# Tuning a nanobody against an AMPK glycogen-binding domain protein

The target is an AMP-activated protein kinase glycogen-binding domain-containing protein.

Target sequence: MDKTNKQKNKRRKITFTLEDIEAKEVHLVGNFNDWNVGAHPMKNVGNGKWRKQLALPTGKYEYKFMVDGYWMVDPANEQTCPNCFGTYNSIVSLIV

Starting nanobody, numbered sequentially along the chain: EVQLVESGGGLVQPGGSLRLSCAASGRLFSNYVVGWFRQAPGQEREFVALILWGVSATDYSDSAKGRFTISRDNAKNTVYLQMNSLKPEDTGVYFCAAGYLSEQRYSYWGQGTQVTVSS

Folding the sequences together gives this model.
């Protein structure tokens, strides 16, 4: 009997934070939402701080922020990779 | 299918300006990324600027920031690159490219337009 086996796709909470950004809109965009710019608007929590929490399975994810029509990598995350559009994406790895 | 045609290149003195156009013969949809690249003789092709068509979300290379502006005209199905304060280092063939953001690649490329910045 095996029901133990659910760690493989267990979702982990992760919070994305952007600080010191005065903006009207900030969106979190990445492979977790199929690069859909409208899927994950971030919450303005005051004082230029923006947040979005997701529950994701373990794995490697690429993402960027879109801030009032400008793309940017996550300034608090040193891990980046080149993308095929000629710019860079931020990377986060969620490990068990 | 999309075909892209660049125009607006030419010879200009340092400090001058040019506006490049990338006219699309097919429909550009909201999730299309349109980018500009350039290639100087003996150099690899390098990124200049991009725009996500539907929301006009942009990004620029370090060398383009503050001098170049990418924009779009929906009625003309055209993306522009306004290049100001041109330097000899900006000389090269400028290409536009387009592809779906969700596909994570450029699927279509133009043939290029020459920009020469020389006194």
């Amino acid at each position: 009997m095996d029901k133990t086996n659910k760690q493989k796709n267990k979702r982990r909470k992760i919070t994305f934070t952007l600080e010191d950004i005065e903006a009207k809109e900030v969106h979190l965009v990445g492979n977790f939402n199929d690069w859909n710019v409208g899927a994950h608007p971030m919450k303005n929590v005051g004082n230029g701080k923006w947040r979005k929490q997701l529950a994701l399975p373990t794995g490697k994810y690429e993402y960027k922020f879109m801030v009032d029509g400008y793309w940017m990598v996550d300034p608090a995350n040193e891990q980046t990779c080149p993308n095929c559009f000629g710019t860079y994406n931020s990377i986060v790895s969620l490990i068990v | 299918e999309v075909q892209l045609v660049e125009s607006g290149g030419g010879l200009v003195q340092p400090g001058g300006s040019l506006r490049l156009s990338c006219a699309a013969s097919g429909r550009l949809f909201s999730n299309y990324v349109v980018g500009w690249f350039r290639q100087a003789p003996g150099q690899e092709r390098e990124f200049v600027a991009l725009i996500l068509w539907g929301v006009s979300a942009t990004d620029y290379s370090d060398s383009a920031k503050g001098r170049f502006t990418i924009s779009r005209d929906n009625a003309k199905n055209t993306v522009y690159l306004q290049m100001n304060s041109l330097k000899p280092e900006d000389t090269g063939v400028y290409f536009c490219a387009a592809g779906y953001l969700s596909e994570q690649r450029y699927s279509y490329w133009g043939q290029g337009t020459q920009v020469t910045v020389s006194s």

Every structure and binding outcome here comes from computation rather than experiment.

## 1. T58V

Binder T58, in CDR2, forms backbone-to-backbone hydrogen bonds with target G69 and W71. Which bin does the prediction put T58V in: stronger binder, weaker binder, or no change?

Result: Stronger binder, by a large predicted margin. V58 keeps the hydrogen bonds and adds contact with target Y70, while binder F37 gains contact with target G86. Swapping threonine's hydroxyl for a methyl probably suits the aromatic ring of Y70. This design becomes the parent, the best so far, on which new mutations are made.

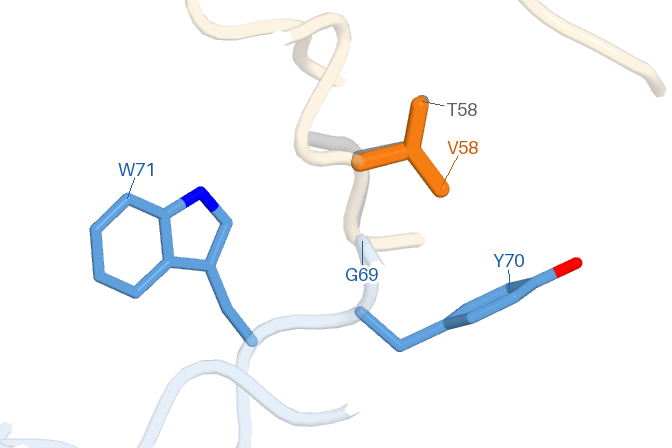
T58V beside target G69, Y70 and W71, with the old side chain gray, the new one orange and the target's residues blue. Only one of the repeated predictions is pictured each time, with dashes for its possible hydrogen bonds; some don't hold up in repeat predictions, and the text doesn't count them.

## 2. S102Y

Binder S102, in CDR3, only grazes target D34 and W35. Is S102Y predicted to bind more tightly or more loosely than the parent?

Result: More loosely. Tyrosine grazes the same residues, so its extra bulk apparently buys no useful packing. The parent keeps S102.

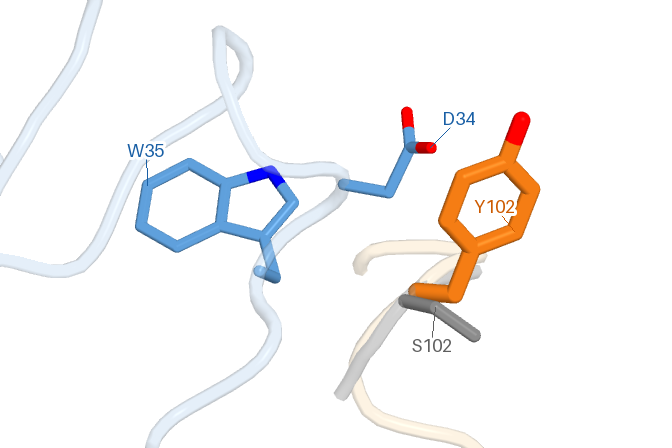
S102Y with target D34 and W35.

## 3. L101F

Binder L101, in CDR3, rests against target W35, W71 and F85. Does L101F gain or lose predicted affinity?

Result: It loses predicted affinity. F101 keeps those aromatic partners and reaches target V29. Binder Q104 picks up target F85, while binder Y106 loses a contact with target C84. The rigid ring may fit only by nudging the loop out of place. L101 stays.

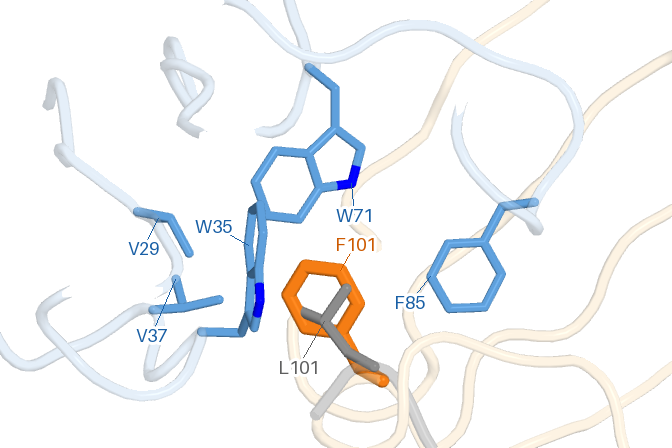
L101F among target V29, W35, V37, W71 and F85.

## 4. V34I

Binder V34, in CDR1, has no consistent contact with the target. If we swap in V34I, does the modelled hold change?

Result: Not really; it is predicted to be much as before. Isoleucine makes no lasting contact either, so the added carbon seems to matter little. The parent is unchanged.

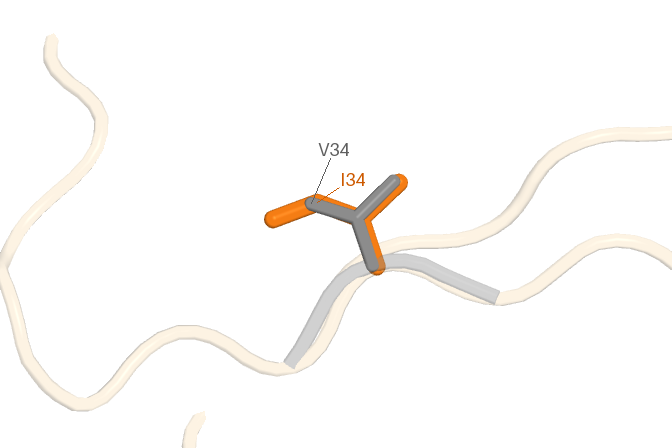
V34I, with no target residue near enough to draw.

## 5. Q104Y

Binder Q104, in CDR3, lies against target W35. Would you sort Q104Y as a stronger binder, a weaker one, or no change?

Result: A weaker binder in the prediction. Y104 touches target W35, C84 and F85 and hydrogen-bonds to target E62 and N89, while binder Y106 loses target C84. The new contacts do not explain the loss, though burying polar groups can cost more than their hydrogen bonds repay. Q104 stays.

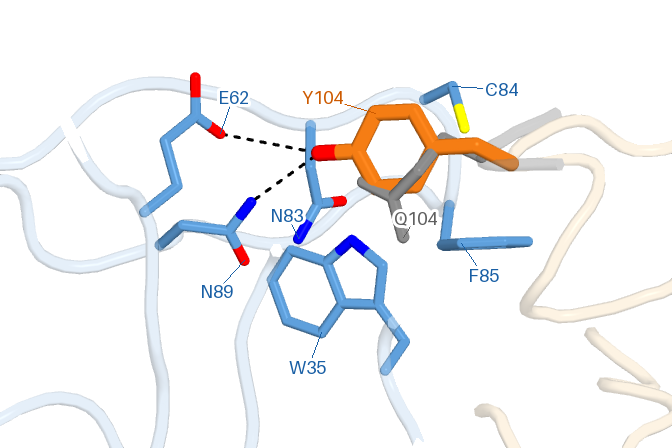
Q104Y with target W35, E62, C84, F85 and N89.

## 6. Y100E

Binder Y100, in CDR3, just brushes target F85. Should we expect Y100E to bind more tightly or more loosely than the parent?

Result: More tightly, according to the model. E100 also just brushes F85, and binder Y106 loses its contact with target C84, so the contacts do not account for the gain. Perhaps a charged side chain suits this peripheral spot better than an aromatic ring. The parent now carries T58V and Y100E.

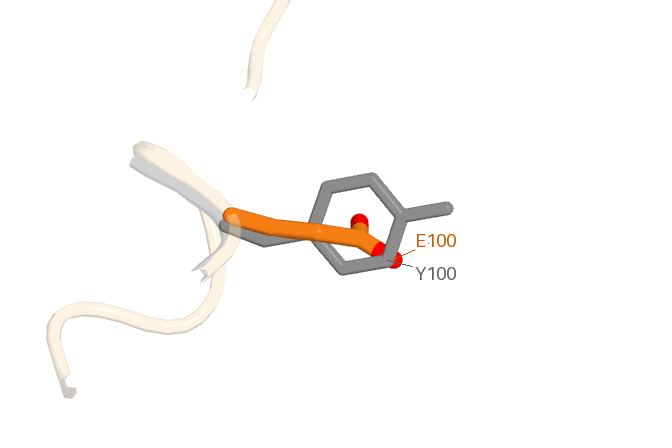
Y100E, with no target residue close enough to be shown.

## 7. F29S

Binder F29, in CDR1, makes no regular contact with the target. Does computed affinity rise or fall with F29S?

Result: Neither; computed affinity is about the same. Serine also stays clear of the target, suggesting that the interface does not depend on this ring. The mutation is not carried forward.

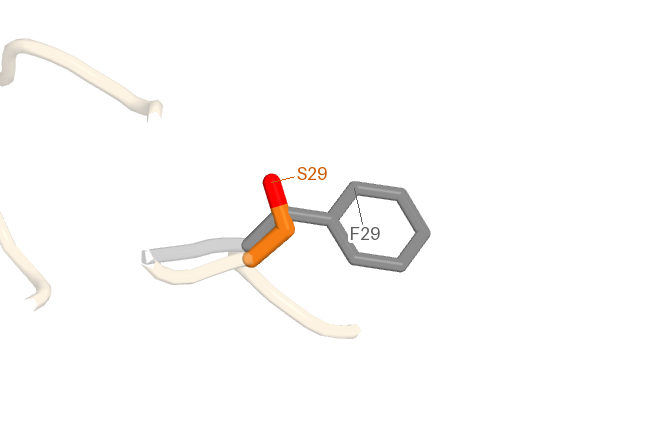
F29S, with no target residue in drawing range.

## 8. Y106S

Binder Y106, in CDR3, lies against target F85 and hydrogen-bonds to its backbone. With Y106S, does the binder hold on any differently in the model?

Result: Yes, its predicted hold weakens. Serine loses both interactions and only skims target C84. Binder D59 loses its contact with target T87, and binder L101 loses target F85. New contacts from binder F37 to target F85 and binder Q104 to target N89 do not compensate. Tyrosine probably helps seat this target loop, so the parent keeps it.

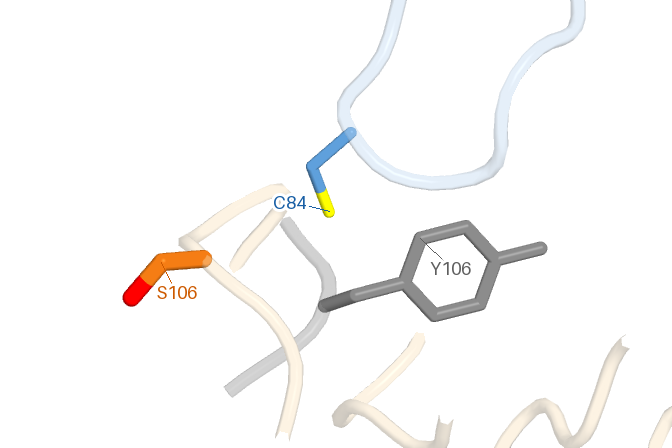
Y106S near target C84, with the old binder laid onto the new pose.

## 9. V58P

Binder V58 touches target Y70 and pairs its backbone with target G69 and W71. Where does V58P belong in the prediction: stronger, weaker, or unchanged?

Result: Much weaker in the prediction. Proline still touches Y70, and binder L50 gains contact with target F85, but the backbone hydrogen bonds disappear. Proline has no backbone NH to donate and restricts the chain's shape, which likely breaks the pairing that threonine and valine both allow. V58 stays.

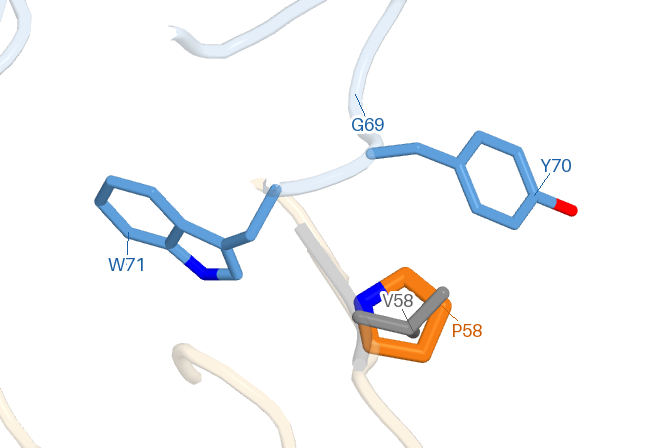
V58P beside target G69, Y70 and W71.

## 10. D59K

Binder D59, in CDR2, forms a salt bridge with target K64 and touches target W71 and T87. Is D59K modelled as tighter or looser than the parent?

Result: Far looser in the model, which no longer places the binder reliably. There are thus no trustworthy new contacts to inspect. Lysine cannot supply the salt bridge and would put a positive charge beside K64, a likely cause. D59 stays.

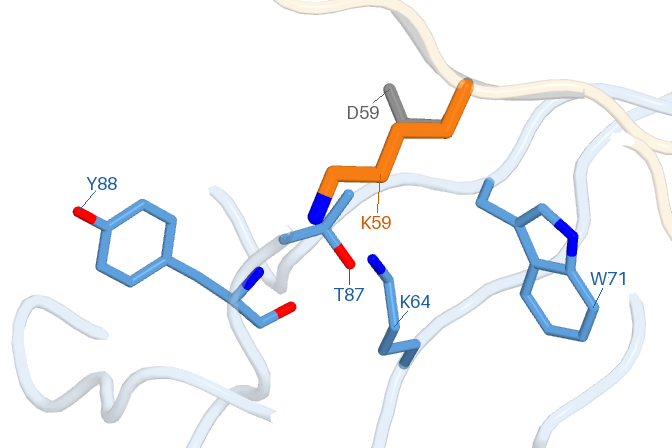
D59K laid onto the parent's pose, near target K64, W71, T87 and Y88.

## 11. Q104L

Back in CDR3, binder Q104 has target W35 as its main partner. Does Q104L gain or lose predicted affinity?

Result: It loses predicted affinity. Leucine still meets W35, so the contacts offer no clear reason. Since tyrosine also fares worse, this spot may prefer glutamine's slim, flexible, polar side chain to a more hydrophobic one. The parent keeps Q104.

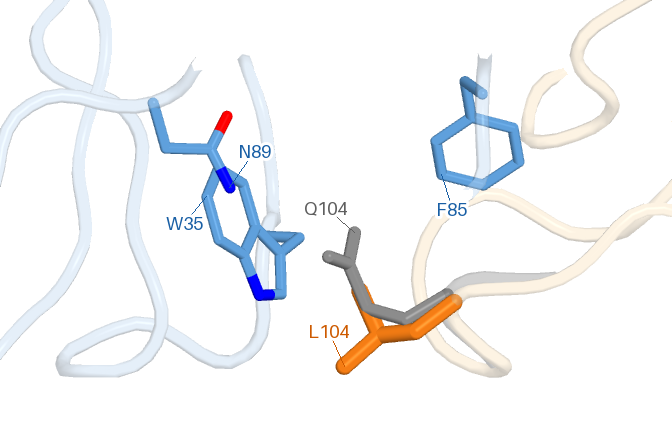
Q104L with target W35, F85 and N89.

## 12. R105I

Binder R105, in CDR3, makes only glancing contact with target C84 and F85. If we swap in R105I, is the grip expected to change?

Result: Not really; the expected grip is about the same. Isoleucine touches those residues just as lightly, so arginine's charge seems to contribute little. The parent stays as it is.

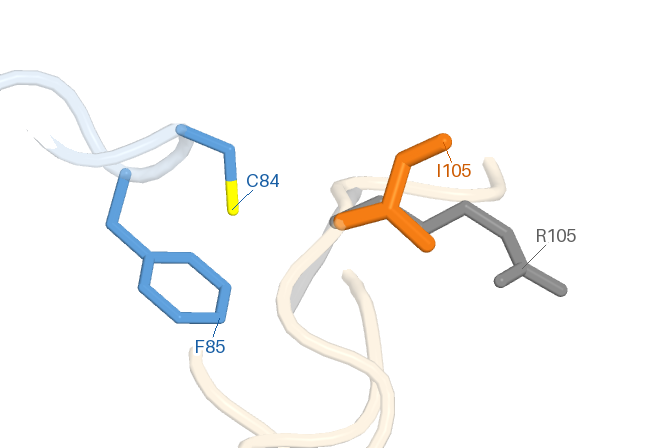
R105I near target C84 and F85.

## 13. L101M

Binder L101 sits against the rings of target W35, W71 and F85. Which bin fits L101M: stronger binder, weaker binder, or no change?

Result: No real change is predicted. Methionine keeps both tryptophans but loses F85. A flexible hydrophobic chain that reaches W35 and W71 appears to be enough. With no gain, the parent retains L101.

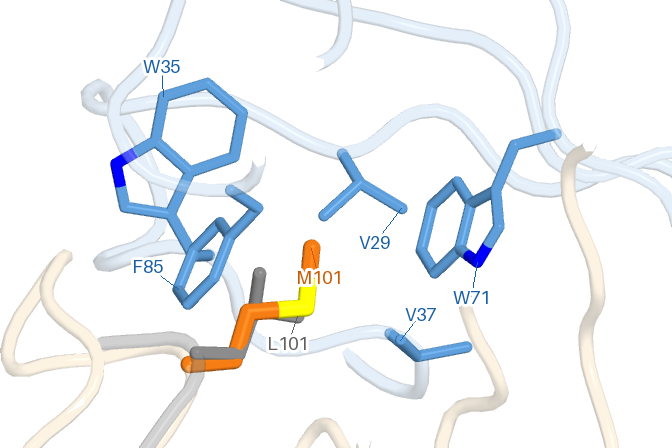
L101M among target V29, W35, V37, W71 and F85.

## 14. D59Y

Binder D59 pairs its negative charge with target K64, next to target W71 and T87. Would D59Y bind more tightly or more loosely in the model?

Result: Much more loosely, with no dependable modelled arrangement of the complex. Tyrosine is neutral, so repulsion alone cannot explain both losses at this position. Lysine and tyrosine each remove the salt bridge and add bulk, suggesting a need for a small acidic residue. D59 stays.

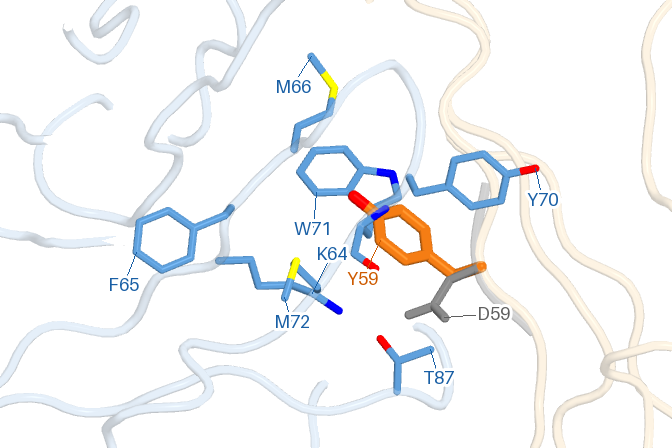
D59Y laid onto the parent's pose, near target K64, M66, Y70, W71 and T87.

## 15. E100W

Binder E100 makes only slight contact with target F85. Does E100W raise or lower computed affinity?

Result: It lowers computed affinity. Tryptophan engages F85 no more than glutamate does, so contacts again leave the difference unexplained. Both aromatics tried here trail glutamate, which may reflect a preference for a smaller or charged side chain. E100 stays.

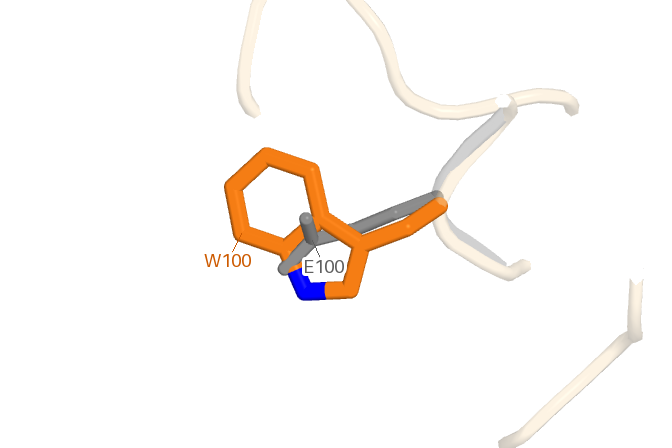
E100W, with no target residue near enough to appear.

## 16. L101V

Binder L101 spans target W35, W71 and F85. Does swapping in L101V alter the predicted hold?

Result: Yes, the predicted hold is far weaker. Valine reaches only W35. Binder V55 loses target M66, and binder Q104 trades target W35 for C84. Valine is probably too short to bridge the tryptophans, as leucine, methionine and phenylalanine all do. The parent keeps L101.

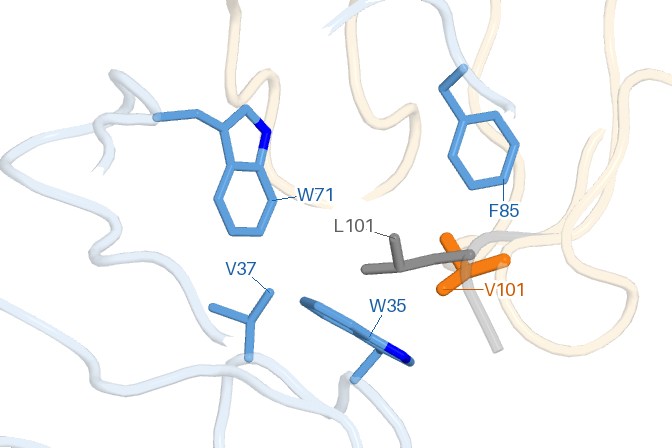
L101V with target W35, V37, W71 and F85.

## What the predictions favor

The best design overall is number 6, carrying T58V and Y100E. It is predicted to bind far better than the starting nanobody, and its interface is modelled with confidence.

Final sequence: EVQLVESGGGLVQPGGSLRLSCAASGRLFSNYVVGWFRQAPGQEREFVALILWGVSAVDYSDSAKGRFTISRDNAKNTVYLQMNSLKPEDTGVYFCAAGELSEQRYSYWGQGTQVTVSS

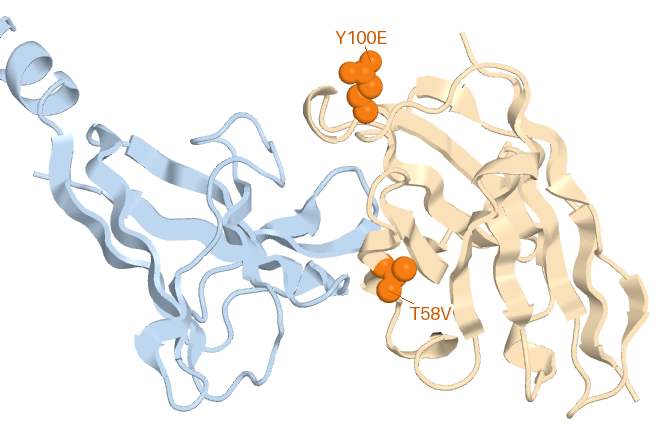
The final complex, with the target pale blue, the binder pale orange and the side chains that differ from the start as orange spheres.

In CDR2, the predictions favor backbone pairing between binder position 58 and target G69 and W71, with valine there to meet target Y70. They also favor aspartate at binder 59, opposite target K64. Binder L52, V55 and A57 cover the neighboring patch of target V37, M66 and W71, while binder V33 meets target F85 and framework F47 meets target G86 and T87. None of these five is mutated here, so their preferences remain untested.

In CDR3, the predictions favor leucine or methionine at binder 101, reaching target W35 and W71. They also favor glutamine at 104 against target W35, and tyrosine at 106, with its ring against target F85 and a hydrogen bond to that residue's backbone. At the periphery, glutamate is the best residue tried at binder 100, while the mutations at 29, 34 and 105 make little difference.

The largest predicted losses come from proline at binder 58, lysine or tyrosine at 59, and valine at 101. Also avoid shrinking 106 to serine, putting leucine at 104, or placing aromatic rings at 100, 101, 102 or 104, even where they add contacts.